# Point mutations in a minibinder against an ArsR/SmtB family transcription factor

The target was an ArsR/SmtB family transcription factor from Bacillota, possibly a single domain of the full protein. Its binding site was largely helical and combined nonpolar and charged side chains from near both ends of the chain.

Target sequence: MDPLKILKALSNPHRLNIILWLKSPEQEFGVQVHSKTLIDFPNSVSVKSIQQRCGVSQSSVSTFMRMLEHAELVESRKIDQYTYFRRNEEVIRKFGDWYNNEVSIHNDDIEKLLETVNIDTDNSHGNL

Starting sequence of the 94-residue minibinder: SKNHTILFNLFMYHKGIMKRLFKIADKAKDPKTKLKIYEMIIRVAKFLKLLLKIFDDPEYQKEIGELIKKPKKEVEKKLEKVDDIEEEAKKLAQ

Predicted structure:
């Protein structure tokens, strides 16, 4: 899991939307109907369906999906001559854990530290 | 459409956080409290360094280069102080 690749991949609105839509693939893209995809590669969406949802050129979607796959945010598989994509839930979970553990600073924590520092400063004079 | 605003918003948010943390660190007298603040500064600095690498990419310079120019310089100045903070945090953690 590489946070720089993931941040770069998600910085484009189309790529971000694709990842968000892939959370609910049937709702956002319609039923991907074949027993092979349901068994072999569940929760996946054809590249054609992604292109139709985005409303952009085939070359643009191809570039978007390559960048998402390079960041490991999606997995791909070829089924019956069509390419299918789905979210890489393990990588997305690891990125969320990384952000929460290594980046996130909650405003409550800052306010608690500020209050502690103000009390210590005031105690040098005995402020009540 | 939102251009490349999500990373710009994250950058500006964390720039604000780091500015506040430096100010609080200047007021802190208790070594344990000062260490906590320094650990937060180091953490935010790591993330801001990642975002600066992304913003140096020509793609992002083309779209947000003028918007980020001044805030980027302000962060870079603060980041110059982070090596000293890392060293002082090690001393406080002994």
């Amino acid at each position: 899991m590489d946070p720089l690749k993931i941040l770069k991949a998600l910085s484009n609105p189309h790529r971000l939307n694709i990842i968000l839509w892939l959370k609910s693939p049937e709702q956002e893209f319609g039923v991907q109907v074949h027993s092979k995809t349901l068994i072999d590669f569940p929760n996946s969406v054809s590249v054609k369906s992604i292109q139709q949802r985005c409303g952009v050129s085939q070359s643009s979607v191809s570039t978007f999906m390559r960048m998402l796959e390079h960041a490991e945010l999606v997995e791909s598989r070829k089924i019956d001559q069509y390419t299918y994509f789905r979210r890489n839930e393990e990588v997305i979970r690891k990125f969320g854990d990384w952000y929460n553990n290594e980046v996130s600073i909650h405003n409550d924590d800052i306010e608690k530290l500020l209050e502690t520092v103000n009390i210590d400063t005031d105690n040098s004079h005995g402020n009540l | 459409s939102k251009n490349h605003t999500i990373l710009f918003n994250l950058f500006m948010y964390h720039k604000g956080i780091m500015k506040r943390l430096f100010k609080i660190a200047d007021k802190a007298k208790d070594p344990k409290t000062k260490l906590k603040i320094y650990e937060m500064i180091i953490r935010v600095a790591k993330f801001l360094k990642l975002l600066l690498k992304i913003f140096d990419d020509p793609e992002y310079q083309k779209e947000i280069g003028e918007l980020i120019k001044k805030p980027k310089k302000e962060v870079e100045k603060k980041l110059e102080k982070v090596d000293d903070i890392e060293e002082e945090a090690k001393k406080l953690a002994q």

All structures, and the effect of each mutation on binding, were computed rather than measured. Each step made one mutation in the best design so far.

## 1. Y to D at position 60

Y60, in binder helix 3, rested against target S11 and hydrogen-bonded to it and to the backbone of target K8. The binder with D60 was predicted to bind as avidly as the starting design, which was retained. The aspartate only grazed those residues, but binder D57 gained a salt bridge with target K8 that may have offset the loss.

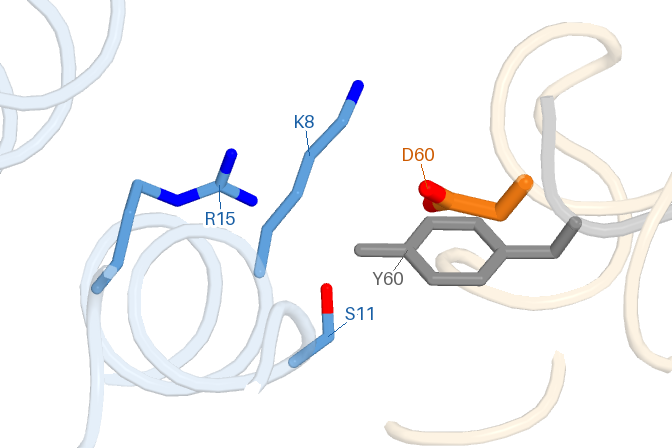
Y to D at position 60, with the old side chain in gray, the new one in orange and target K8, S11 and R15 in blue. Each close-up shows one of several predicted models, with close polar atoms joined by dashes; a bond that most other predictions lack is treated as absent in the text.

## 2. N to V at position 3

N3, in a binder loop, made slight contact with target P13. The V3 variant was predicted to bind worse and was discarded. Valine lay against target S11, P13 and L16, and binder F47 and K53 gained contacts, while binder I54 lost target K8. The added packing may have come at the cost of fit elsewhere.

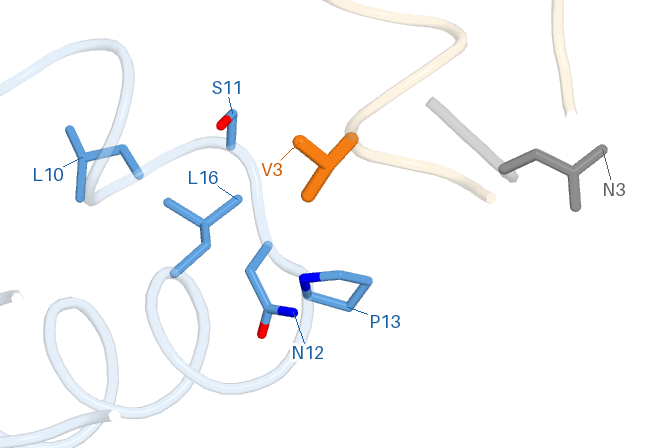
N to V at position 3, with target L10, S11, N12, P13 and L16, and the old binder superimposed on the new pose.

## 3. K to L at position 2

K2, in the same loop, had no stable contact with the target. With L2, the binder was expected to bind less avidly, so lysine stayed. Leucine brushed target P13, binder N3 settled against that proline, and binder F47 reached target L7. These gains did not explain the decline.

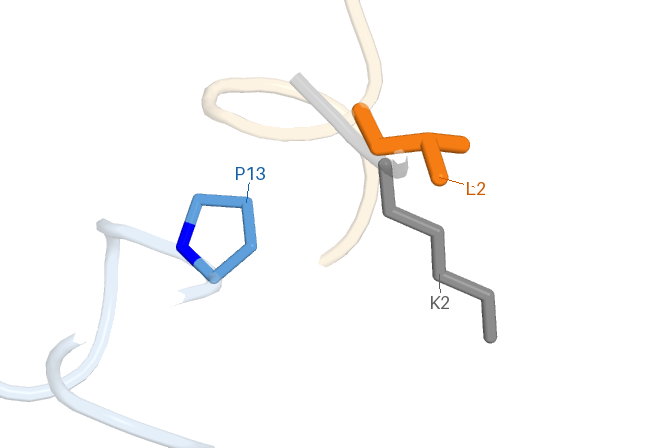
K to L at position 2, with target P13.

## 4. L to A at position 21

L21, in binder helix 1, lightly touched target I105 and I110. The binder with A21 was predicted to bind far less avidly than the best design so far and was rejected. No reliable bound pose emerged. Leucine may have supported the neighboring interface side chains by filling a space that alanine could not.

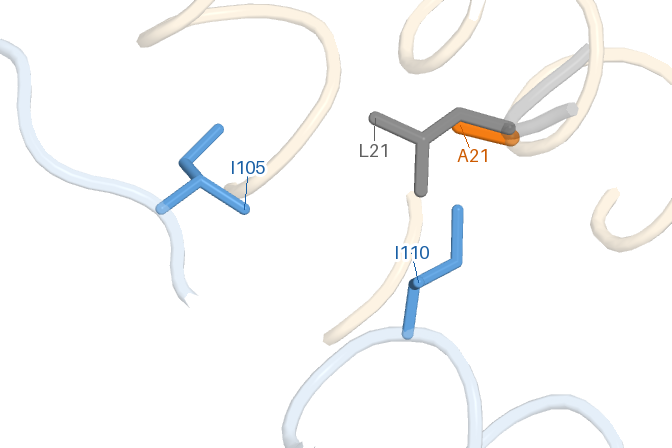
L to A at position 21, with target I105 and I110.

## 5. F to L at position 47

F47, in binder helix 2, sat against target W98 and V103. The L47 variant was computed to bind worse and was not kept. Leucine held V103 but lost W98. Binder H14 and Y60 also lost packing, although binder R43 and K46 gained contacts. The larger aromatic ring was probably needed to span this nonpolar patch.

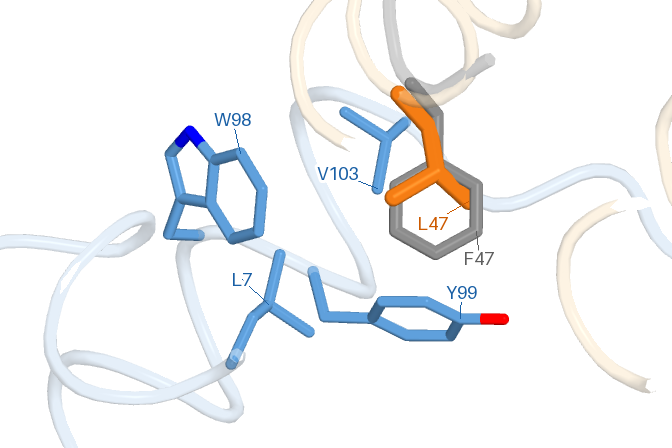
F to L at position 47, with target L7, W98, Y99 and V103.

## 6. L to N at position 50

L50, one turn further along binder helix 2, contacted target L4 and W98. With N50, the binder was expected to bind less avidly, and the mutation was dropped. Asparagine still met L4 but no longer W98. Its polar amide was probably a poor match for these hydrophobic side chains.

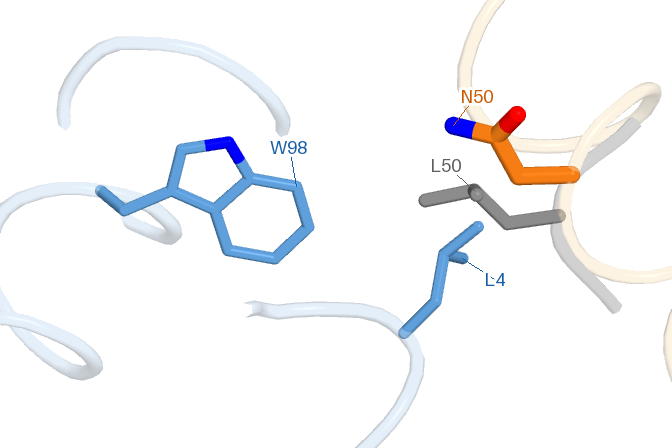
L to N at position 50, with target L4 and W98.

## 7. L to M at position 50

The same binder leucine, lying against target L4 and W98, was next changed to methionine. The binder with M50 was predicted to bind as avidly as the best design so far, which remained in place. Methionine preserved those contacts and added target P3, suggesting that a sizable nonpolar side chain mattered more than its exact shape.

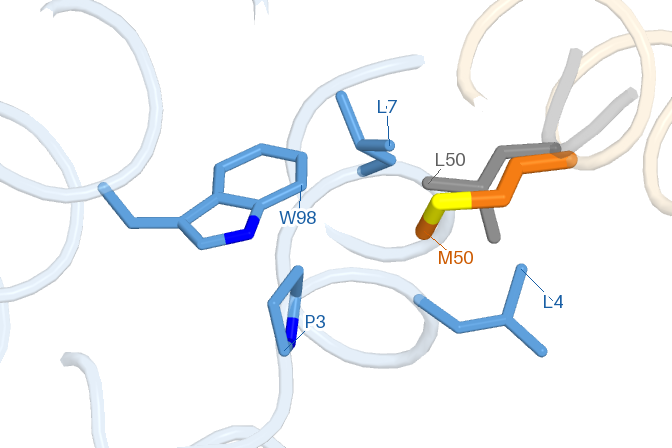
L to M at position 50, with target P3, L4, L7 and W98.

## 8. I to F at position 64

I64, in binder helix 3, made no consistent target contact. The F64 variant was predicted to bind better and became the best design so far. Phenylalanine lay against target P13, binder L10 reached target Y99, and binder D57 formed a salt bridge with target K8. Aromatic rings pair well with proline, and the longer side chain probably closed a gap left by isoleucine.

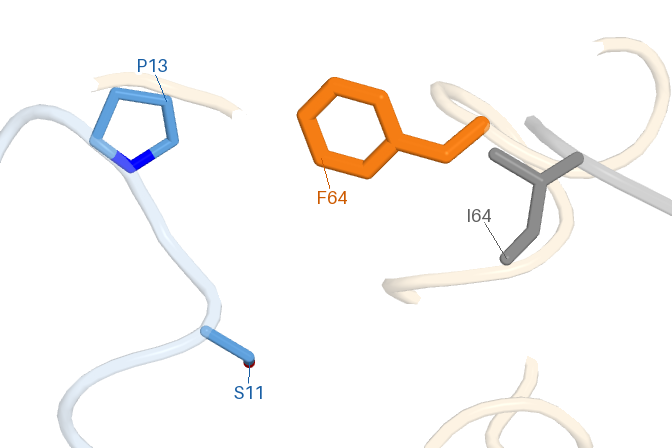
I to F at position 64, with target S11 and P13.

## 9. D to F at position 57

D57, in a binder loop, now held a salt bridge with target K8. With F57, the binder was expected to bind far less avidly, so aspartate was retained. Phenylalanine found no lasting partner on the target. Binder L7, L10 and R43 lost contacts while binder N3 and L51 gained some, suggesting that removing the charge pair or altering the loop disturbed the wider interface.

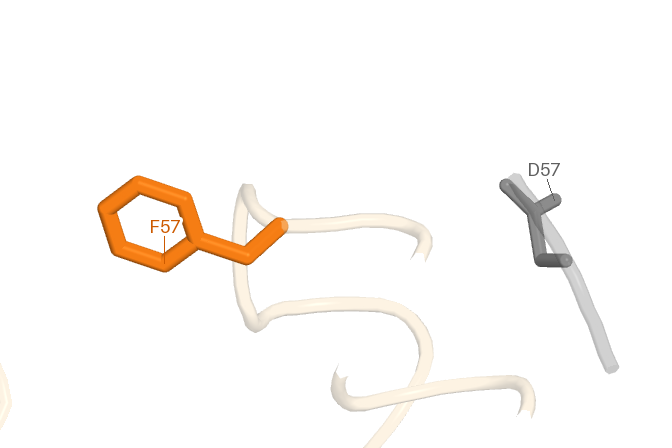
D to F at position 57, with the old binder superimposed on the new pose and no target residue near enough to draw.

## 10. E to D at position 59

E59, in binder helix 3, formed a salt bridge with target R15. The binder with D59 was predicted to bind less avidly than the best design so far and was set aside. Aspartate made no stable target contact, and binder I6 and Y60 lost their packing against target L16 and S11, respectively. Although equally charged, the shorter side chain probably could not reach the arginine.

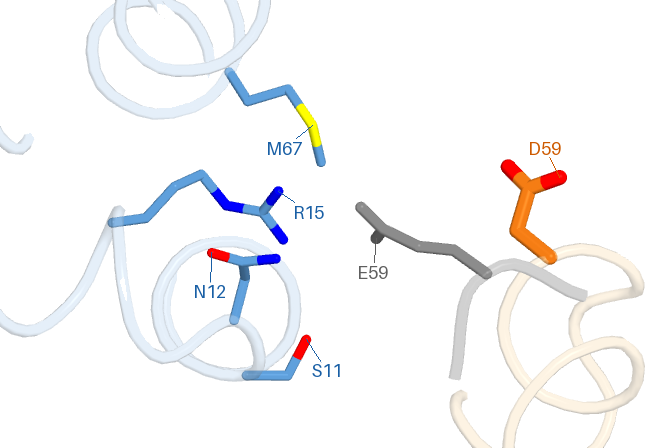
E to D at position 59, with target S11, N12, R15 and M67.

## 11. K to E at position 81

K81, in binder helix 4, had no persistent contact with the target. The E81 variant was computed to bind better and was carried forward, together with F64. Glutamate did not engage the target either. However, binder E63 gained a hydrogen bond to target N12 and replaced binder E59 as the salt-bridge partner of target R15. Binder F64 gained target S11, while binder I6 and L10 lost contacts. The charge reversal presumably acted indirectly, perhaps by changing how helix 3 sat.

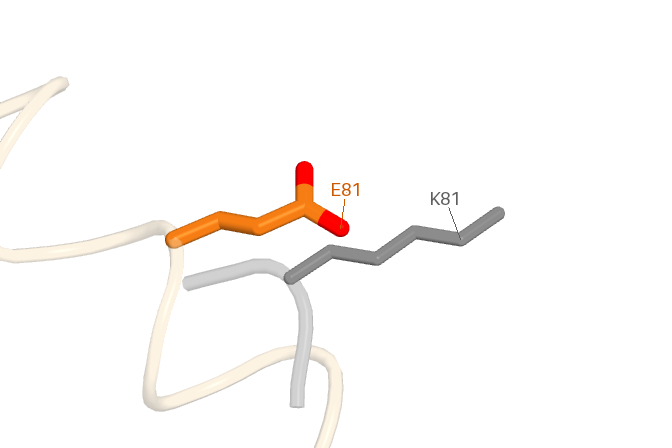
K to E at position 81, with no target residue near enough to draw.

## 12. E to D at position 59

In the design carrying E81, binder E59 only skimmed target K8. With D59, the binder was expected to bind about as before, and the mutation was not adopted. Aspartate again lacked a stable target contact. The contrast with step 10 suggested that side-chain length mattered here only while this residue supplied the salt bridge to target R15.

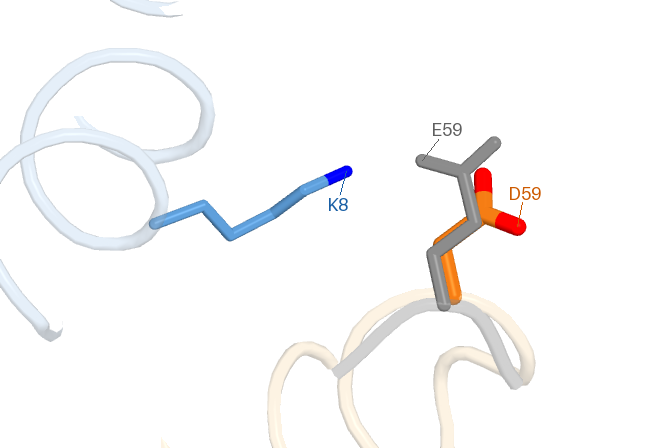
E to D at position 59, with target K8.

## 13. D to K at position 84

D84, in binder helix 4, made no sustained target contact. The binder with K84 was predicted to bind as avidly as the best design so far, which stood unchanged. Lysine also stayed clear of the target, consistent with a position that tolerated either charge.

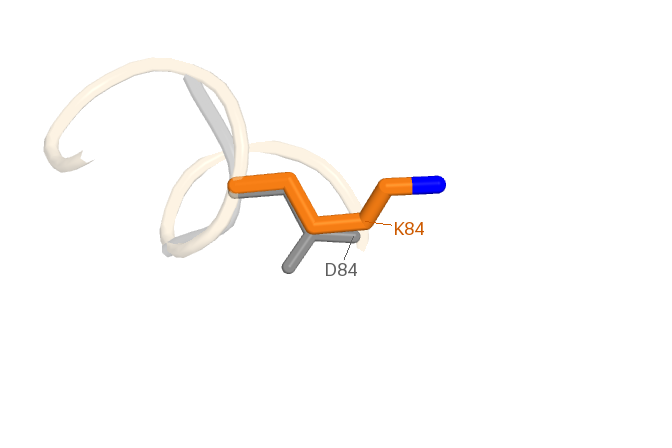
D to K at position 84, with the old binder superimposed on the new pose and no target residue within drawing range.

## 14. Y to F at position 60

Binder Y60 by now made only glancing contact with target S11. The F60 variant was predicted to bind worse and was discarded. Phenylalanine touched S11 just as lightly, but binder R20 lost a hydrogen bond to target N107 and binder K53 lost target L4. Local contacts did not explain why removing the hydroxyl was costly when aspartate had been tolerated in the starting design.

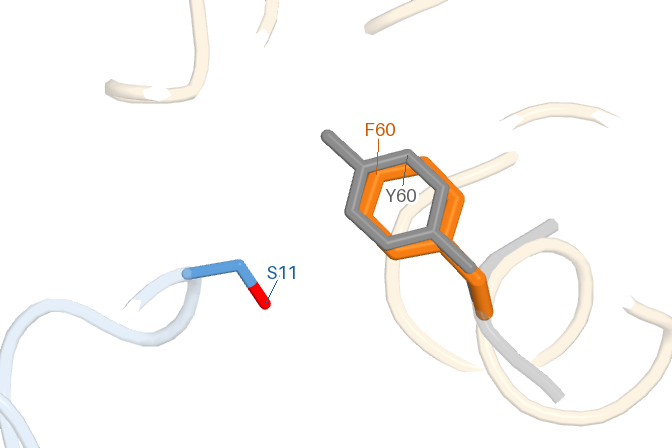
Y to F at position 60, with target S11.

## 15. R to Q at position 20

R20, in binder helix 1, hydrogen-bonded to target N107 and formed a salt bridge with target E111. With Q20, the binder was expected to bind much as before, and arginine stayed. Glutamine gave up these interactions and merely brushed target I110. They may have contributed little overall, as is common where water competes for polar groups.

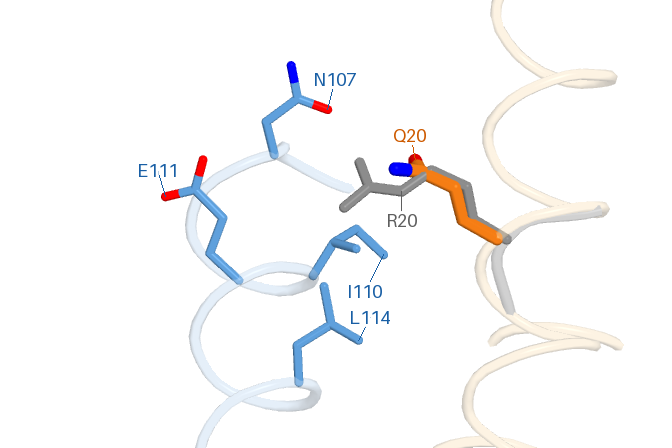
R to Q at position 20, with target N107, I110, E111 and L114.

## 16. I to M at position 54

I54, in binder helix 2, nestled against target L4, L7 and K8. The binder with M54 was predicted to bind far less avidly than the best design so far and was rejected. Methionine touched the same residues, but binder L50 lost target L7, binder K53 lost target L4, and binder E63 lost its hydrogen bond to target N12. The compact, branched isoleucine probably let its neighbors seat in a way that the longer methionine did not.

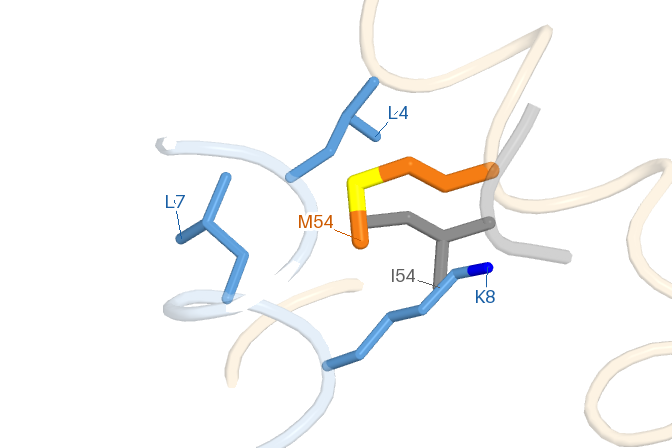
I to M at position 54, with target L4, L7 and K8.

## 17. L to Y at position 21

Binder L21 still made only marginal contact with target I105 and I110. The Y21 variant was computed to bind worse and was not kept. Tyrosine pressed against I105, and binder I6 and E59 gained contacts, but binder I17, R20 and K36 lost theirs with target I110, N107 and L113, respectively. Together with step 4, this suggested a space sized for leucine, which alanine underfilled and tyrosine crowded.

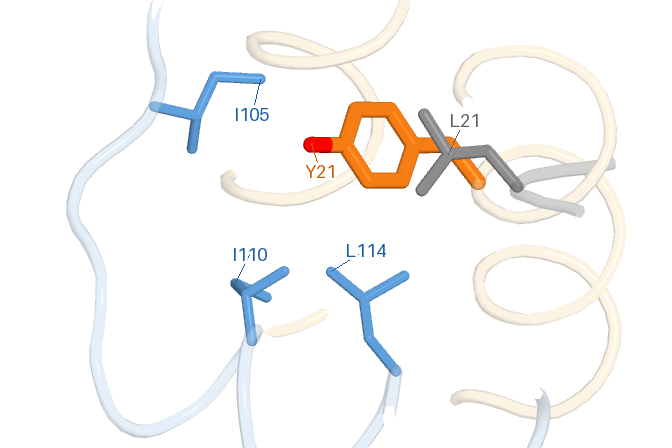
L to Y at position 21, with target I105, I110 and L114.

## The final design and the target's preferences

The best design overall carried I to F at position 64 and K to E at position 81. It was predicted to bind far better than the starting design, and its interface was modelled with confidence.

Final sequence: SKNHTILFNLFMYHKGIMKRLFKIADKAKDPKTKLKIYEMIIRVAKFLKLLLKIFDDPEYQKEFGELIKKPKKEVEKKLEEVDDIEEEAKKLAQ

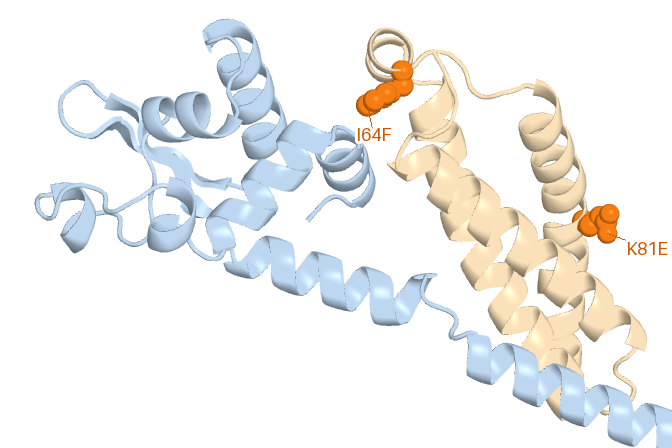
The final complex, with the target in pale blue, the binder in pale orange and the mutated side chains at positions 64 and 81 as orange spheres.

The predictions favored a broad hydrophobic face on binder helices 1 and 2. Binder I17, I24, I37, M40 and V44 covered the patch formed by target I105, I110, L113, L114 and V117, although those binder positions were never varied. Binder F47, L50 and I54 covered target L4, L7, W98 and V103. The preferred side chains were phenylalanine at position 47, leucine or methionine at 50, isoleucine at 54 and a supporting leucine at 21.

Alongside this face, the predictions favored an aromatic ring at binder position 64, which finished against target S11 and N12. They also favored acidic residues within reach of target K8 and R15, supplied by binder D57 and E63, and glutamate at binder position 81, outside the interface. The binder's charges at positions 20 and 84 mattered little.

The predictions argued against shrinking or enlarging binder L21, replacing the ring at 47 with leucine, or introducing a polar amide at 50, methionine at 54 or phenylalanine at 57 or 60. The nonpolar replacements at positions 2 and 3 were also disfavored despite their added contacts, so extra contact alone was a poor guide to predicted binding.